The target is a DUF5666 domain-containing protein from Lichenibacterium, possibly just one domain of it: MSDTVTLSGTVADVFAHRFTLKGEGGTVLADLGPKGAERIRLAPGDVVTVTGDAKPSEIKVRTVLRAGETVEVPQGPKPHGKPHGRPGDRSEAA

The starting design is an 89-residue minibinder: MSEELLELARRVFERIQYYFFRKRITRREIEGLAEEQAEYIKAAKEEEDEDAREEAEADLESYVQMIAAVAGRREAERFYRLTERRVAA

Predicted starting complex, target first:
Amino acid sequence: MSDTVTLSGTVADVFAHRFTLKGEGGTVLADLGPKGAERIRLAPGDVVTVTGDAKPSEIKVRTVLRAGETVEVPQGPKPHGKPHGRPGDRSEAA
Amino acid sequence: MSEELLELARRVFERIQYYFFRKRITRREIEGLAEEQAEYIKAAKEEEDEDAREEAEADLESYVQMIAAVAGRREAERFYRLTERRVAA
């Protein structure tokens, strides 16, 4: 199970749907995903607070707070097992 | 996404992340990364996992920009072209 984290900092670099966040604990790589990058356009210098799932090498972003606005990143299919043959009544991935 | 796609995606990402924070990537490393990224894209297409294919293609764009930040646009373009060539092969 990945840990949920909340980090604040300044956006340093933007690489399509990924960005670096320079904060108190150092610089981390964060991932909005392609759909998240369509919801919010981050730029170097933006001061943000993100929540998401900590992975070994990045944060998978779930929310971004910028200038008082909170944007939720759509949770797409995540790597977590076999594809299901029928997408019916599927709950949250867990 | 299948366990095979998960492993391919993870392997490529861990490699590019390591190079990125090391702030240097060699030409041989670019070639290896392109081969693995192409393998990931091809596997997603073979499994007909549309979400994985879209993610793999989006990752390619992200990695091109990360390589550009570390090694410049010429090397990023080299990575992109090598990857596309191997996907087509």

The binder's first and third helices lie against a site made of strands, loops and a little helix. Target F15 and L29 offer a hydrophobic patch, with H17, R18, S57 and E58 supplying polar groups nearby and a proline-rich stretch beginning around P77. All the structures and binding effects described here are computed, and none is an experimental measurement. Each mutant is made from, and compared with, the best design so far, which we call the incumbent.

We begin with E to D at position 14, in the binder's first helix, where the glutamate only grazes target S57. The mutant comes out ahead in the prediction and becomes the incumbent. The aspartate keeps the charge on a shorter side chain and also just grazes S57, so the contacts do not explain the gain.

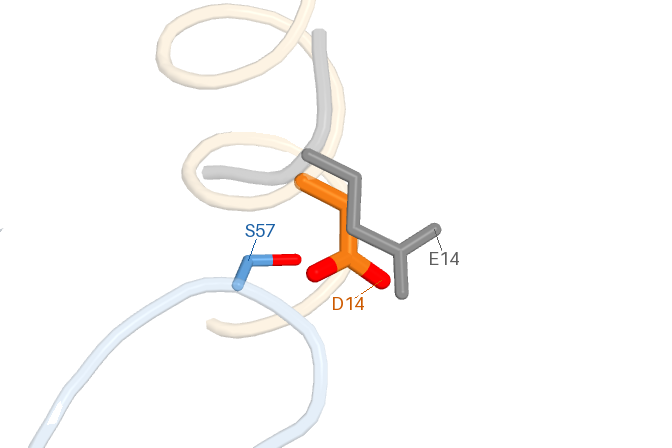
E to D at position 14 beside target S57, with the old side chain gray, the new one orange and the target's residues blue. Here and below, any dashes link polar atoms that lie close in one sampled model; the discussion ignores those that don't recur across predictions.

Further along that helix is F to Q at position 20. The phenylalanine rests against target F15 and T20. This mutant comes out far behind in the prediction, with no reliable placement on the target. A polar amide is probably a poor substitute for a broad ring covering the hydrophobic face of F15.

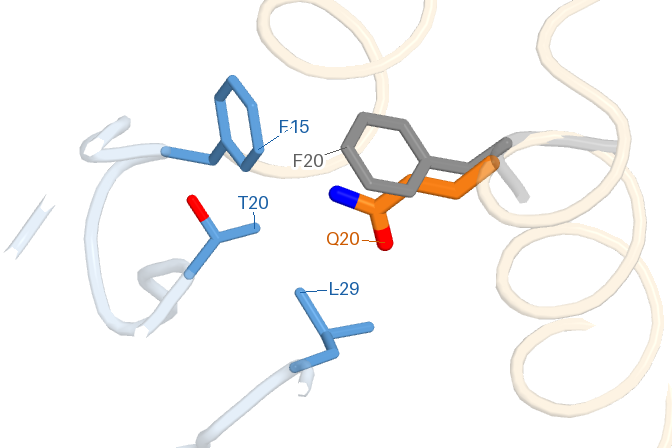
F to Q at position 20, laid onto the earlier design's pose, with target F15, T20 and L29.

The replacement F to W at position 13 enlarges a first-helix ring that sits among target R18, L29, S57 and E58. In the prediction, it comes out behind. Tryptophan reaches the same neighbors, but the binder shifts: its F20 gains contact with target L29, while its Y63 loses target R18. The larger ring may need more room than this spot allows.

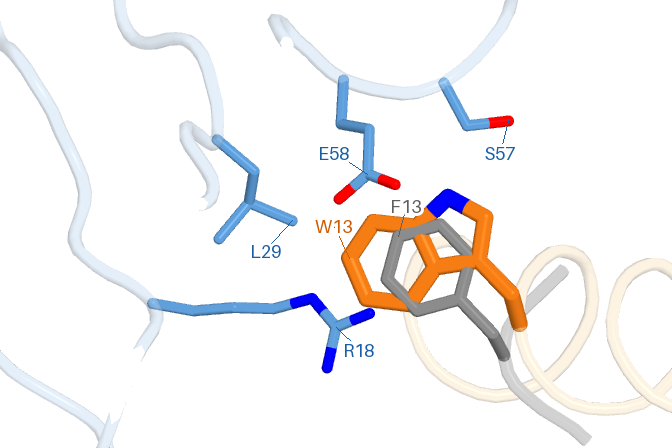
F to W at position 13, with target R18, L29, S57 and E58.

In the third helix, M to V at position 66 changes a side chain that lies against target F15 and L29. The mutant comes out far behind, and the prediction cannot settle on a bound arrangement. Valine is hydrophobic too, but it probably lacks methionine's reach, and its branching next to the backbone is less comfortable in a helix.

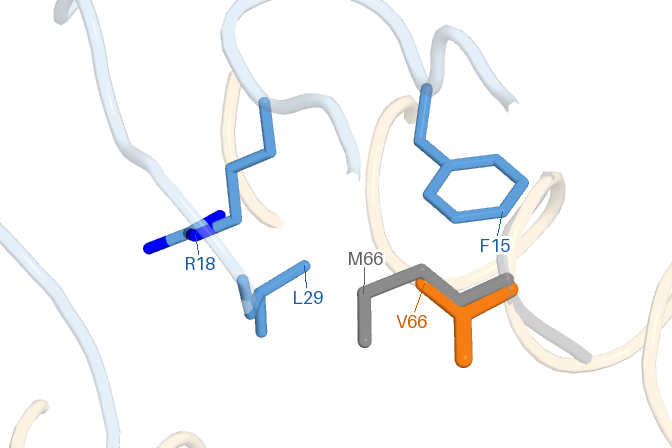
M to V at position 66, laid onto the earlier design's pose, with target F15, R18 and L29.

One turn back is Y to R at position 63, where the tyrosine leans on target R18. The prediction has this mutant coming out behind. The arginine finds no lasting partner, and the binder shifts, bringing its M1 to target P77 and K78 and its E55 close to the similarly charged target D31. An aromatic ring is likely a better neighbor for R18 than another positive charge.

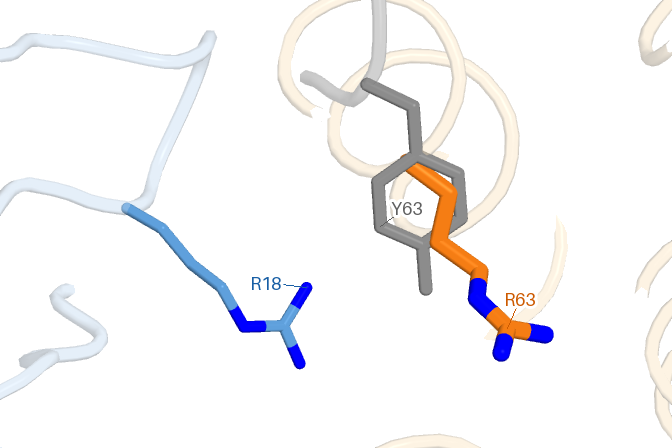
Y to R at position 63, with target R18.

Near the start of the first helix, L to Y at position 6 replaces a leucine with no consistent target contact. The mutant comes out ahead in the prediction and takes over as incumbent. Tyrosine rests against target P79, and binder M1 forms backbone hydrogen bonds with target K78 and H80. Aromatic rings pair well with proline, which may help draw this loop alongside the binder.

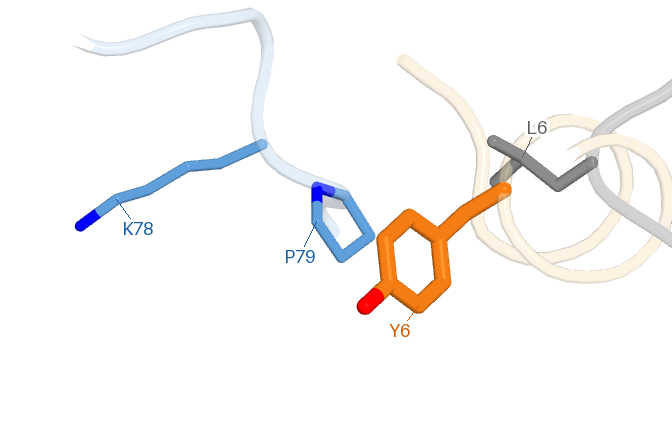
L to Y at position 6, with target K78 and P79.

With E to V at position 61, the residue in question is a third-helix glutamate touching target A16. The prediction comes out about level, so the incumbent stays. Valine only brushes A16, which suggests that neither the charge nor close contact matters much here.

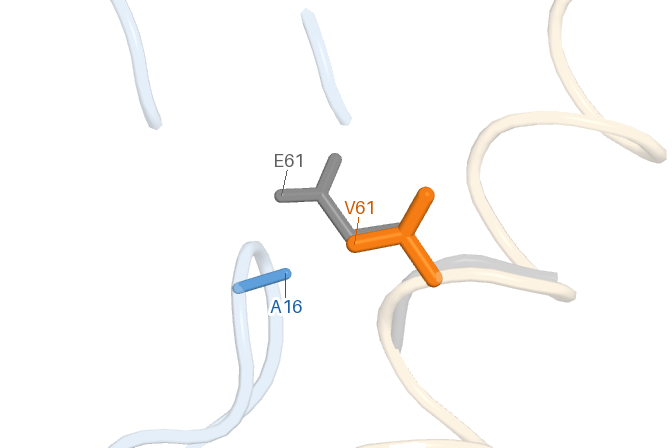
E to V at position 61, with target A16.

Nearby is D to Y at position 59. This aspartate hydrogen-bonds to target H17 and forms a salt bridge with target R18. The mutant comes out far behind in the prediction, and no dependable complex emerges. Tyrosine removes the charge and adds a large ring, which may be hard to accommodate in this polar spot. This mutant alone cannot separate the two effects.

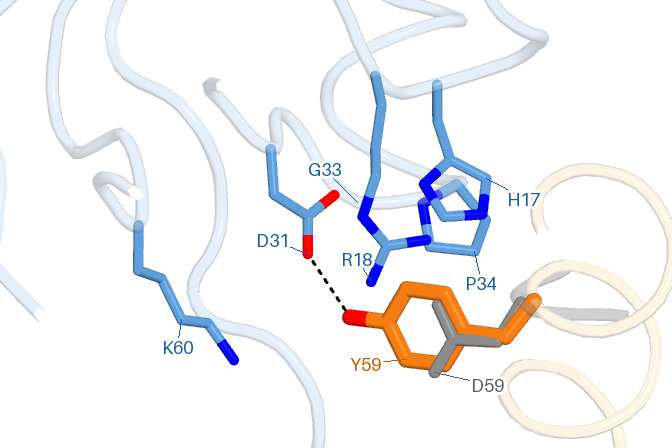
D to Y at position 59, with target H17, R18, D31, G33, P34 and K60.

The replacement Q to D at position 65 alters a third-helix glutamine that lies against target F15 and A16 and hydrogen-bonds to the A16 backbone. It comes out behind in the prediction. Aspartate keeps the hydrogen bond and the F15 contact but no longer nestles against A16, and binder M1 loses its bond to target H80. The shorter side chain may cover this surface less well.

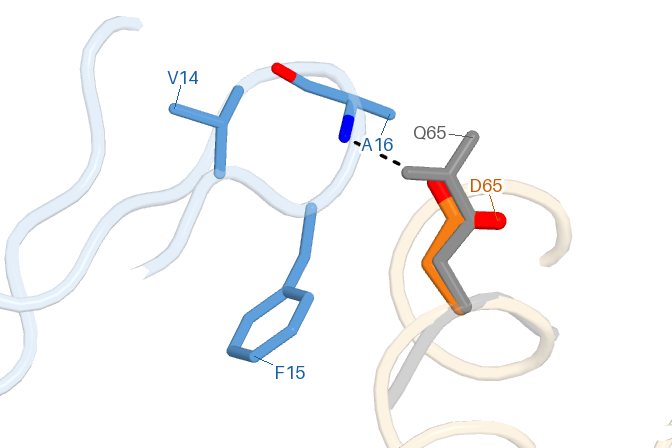
Q to D at position 65, with target V14, F15 and A16.

Next is D to I at position 59, again replacing the aspartate that engages target H17 and R18. This mutant comes out roughly even in the prediction and is not carried forward. The binder adopts a different pose, with isoleucine against target S57. Charge loss alone therefore seems not to explain the tyrosine result, and bulk may matter. Given the new pose, though, we cannot conclude that the original arrangement works without the aspartate.

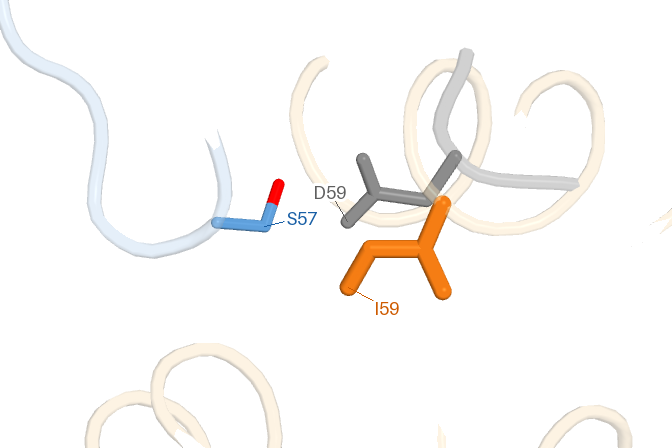
D to I at position 59, with the old binder laid onto the new pose and target S57 shown.

Back in the first helix, F to Y at position 21 adds a hydroxyl to a ring that contacts target L29. Here the mutant comes out behind in the prediction. Tyrosine hydrogen-bonds to the L29 backbone in place of that nonpolar contact, while binder M1 loses target H80 and binder E55 loses target P77. The new bond apparently fails to repay what is given up.

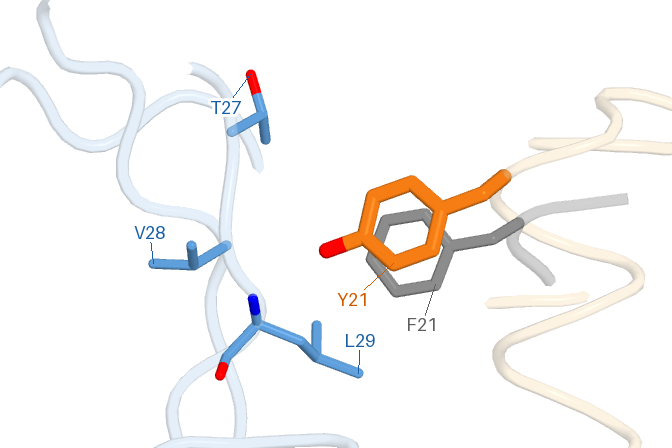
F to Y at position 21, with target T27, V28 and L29.

With F to I at position 13, we return to the ring among target R18, L29, S57 and E58. The mutant comes out far ahead in the prediction and becomes the incumbent. Isoleucine keeps only R18 and E58, and binder S62 loses a hydrogen bond to the target F15 backbone. However, binder Q17 now reaches target L29, and binder F21 reaches target T27 and V28. Together with the tryptophan result, this suggests that less bulk lets the rest of the helix settle against the target.

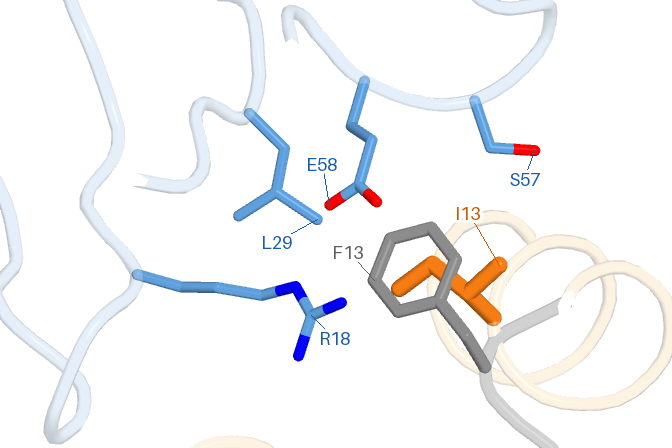
F to I at position 13, with target R18, L29, S57 and E58.

A turn away is R to K at position 10. The arginine touches target K55 and forms a salt bridge with target E58, but also sits near the positive target K60. The prediction shows no real difference, and arginine stays. Lysine merely skims target P56, so the lost attraction and the relieved repulsion may roughly cancel.

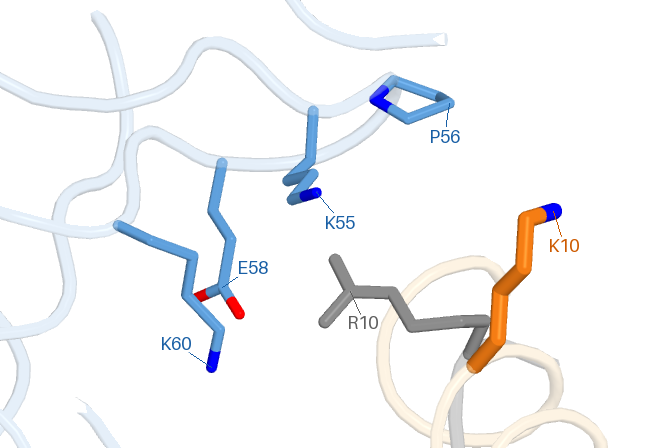
R to K at position 10, with target K55, P56, E58 and K60.

The replacement D to Q at position 14 changes an aspartate that, in the current incumbent, hydrogen-bonds to target S57. The two designs come out about level in the prediction, so aspartate remains. Glutamine only grazes S57, while binder I13 gains contact with that serine. The hydrogen bond appears dispensable in this setting.

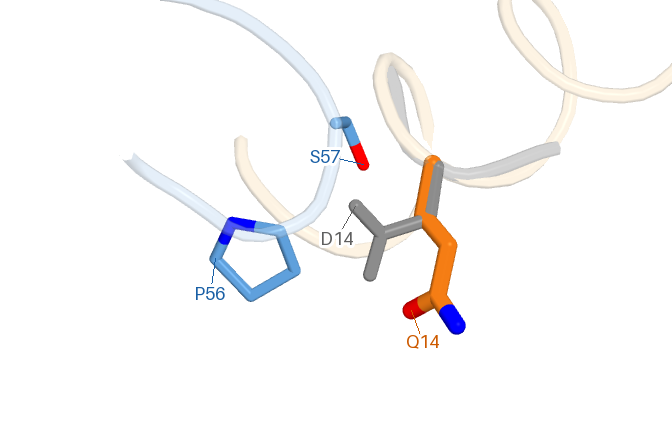
D to Q at position 14, with target P56 and S57.

In the third helix, D to V at position 51 replaces an aspartate resting on target P77. Predicted binding is essentially unchanged, and the incumbent holds. Valine rests on the same proline, so this contact seems to accept either a charged or a nonpolar side chain.

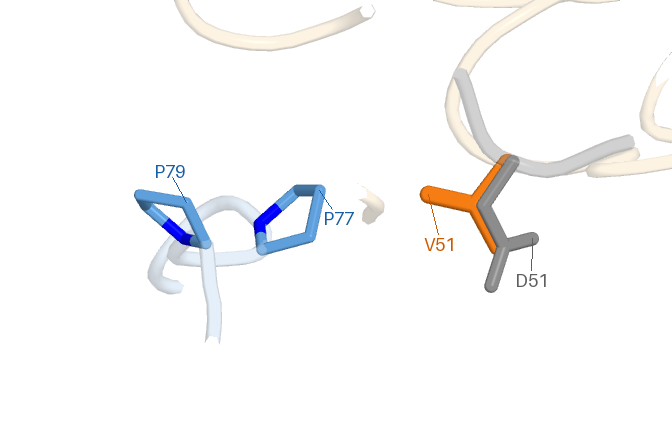
D to V at position 51, with target P77 and P79.

E to D at position 61 shortens the glutamate beside target A16. This mutant comes out neither ahead nor behind in the prediction and is set aside. Aspartate still touches A16. As with valine, the result points to a tolerant position.

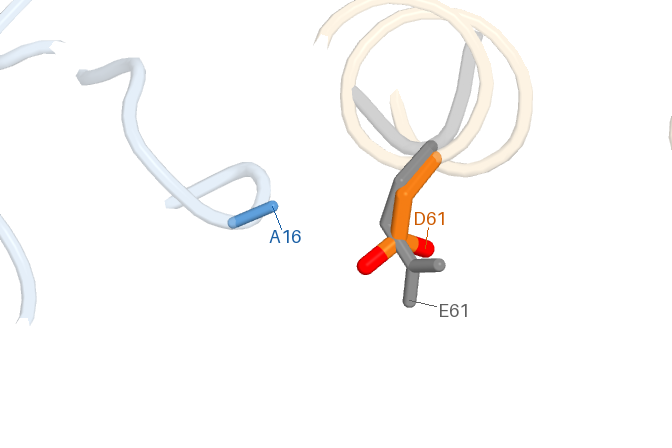
E to D at position 61, with target A16.

Then comes Q to E at position 65, replacing the glutamine that contacts target F15 and A16 and bonds to the A16 backbone. The prediction is about even, and glutamine is retained. Glutamate keeps only F15, and binder D59 loses its hydrogen bond to target H17. Aspartate kept the A16 bond yet fell behind, so length may matter more here than that bond or the charge, although the two mutants were made from different incumbents.

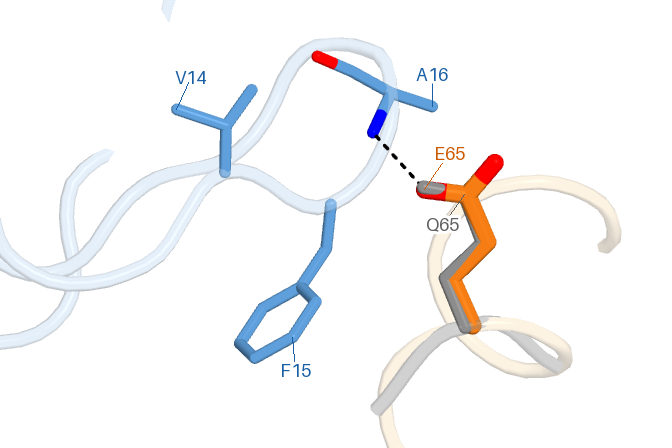
Q to E at position 65, with target V14, F15 and A16.

At the tip of the first helix, E to D at position 3 shortens a glutamate lying against target P83. The mutant draws roughly level in the prediction, leaving the incumbent in place. Aspartate makes only glancing contact with target P79, K82 and H84, suggesting that the P83 contact contributes little.

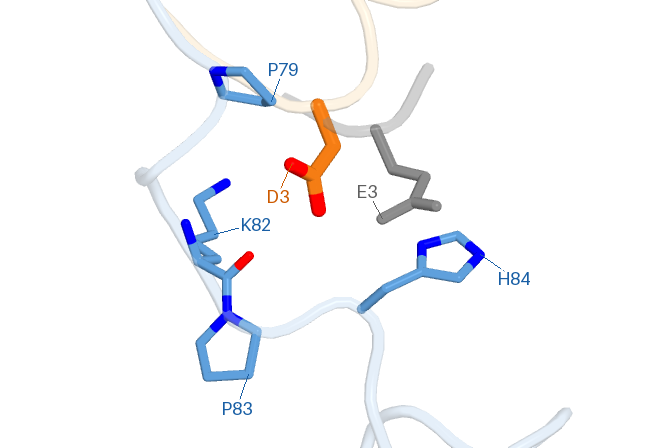
E to D at position 3, with target P79, K82, P83 and H84.

The replacement Q to E at position 17 puts a charge on a first-helix side chain touching target L29 and S57. It makes no appreciable difference to the prediction and is not kept. Glutamate has nearly the same shape and retains both neighbors, so fit probably matters more than charge.

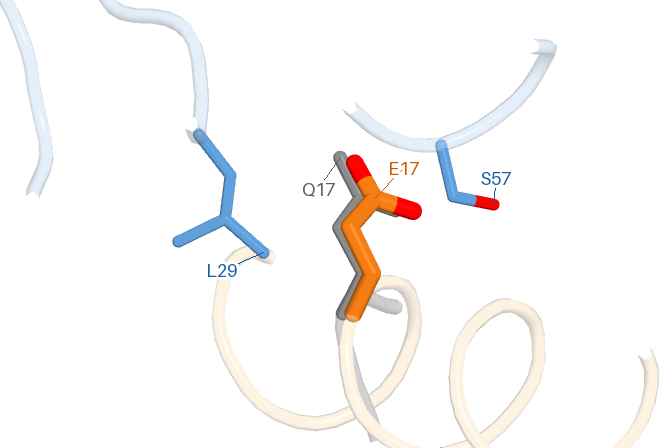
Q to E at position 17, with target L29 and S57.

The best design overall carries E to D at position 14, L to Y at position 6 and F to I at position 13. It comes out far ahead of the starting design in the prediction, with a confidently modelled interface: MSEELYELARRVIDRIQYYFFRKRITRREIEGLAEEQAEYIKAAKEEEDEDAREEAEADLESYVQMIAAVAGRREAERFYRLTERRVAA

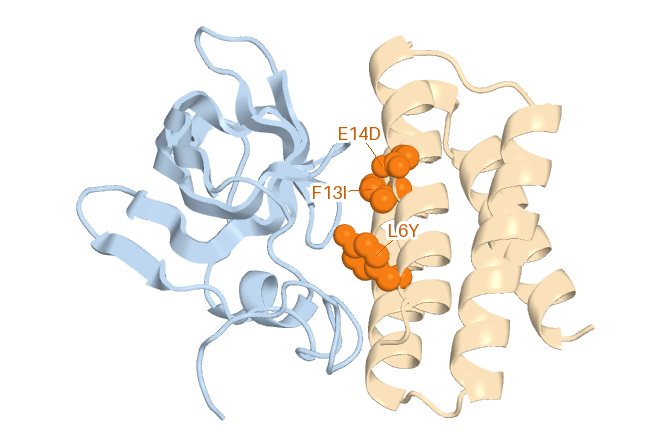
The whole final complex, with the target pale blue, the binder pale orange and the side chains that differ from the start as orange spheres.

What the predictions favor against this target is, above all, good hydrophobic coverage of its F15 and L29. On the binder, that means phenylalanine at position 20, a long nonpolar side chain such as methionine at 66, and phenylalanine over tyrosine at 21. Position 13 does best with isoleucine, and worse as the side chain grows. Tyrosine at 6 is also favored, although its contact with target P79 is no longer evident in the final model.

Around target H17 and R18, the predictions support an aromatic residue at binder position 63 and aspartate at 59, where isoleucine matches it only in a different pose. Position 65 suits the length of glutamine or glutamate. Binder A58, S62 and A69 also make contact but are untested. Aspartate beats glutamate at 14, with glutamine later doing as well, and positions 3, 10, 17, 51 and 61 tolerate the replacements tried. The changes to avoid are a polar residue at 20, a short one at 65 or 66, a large ring at 13 or 59, and a positive charge at 63 facing the target's R18.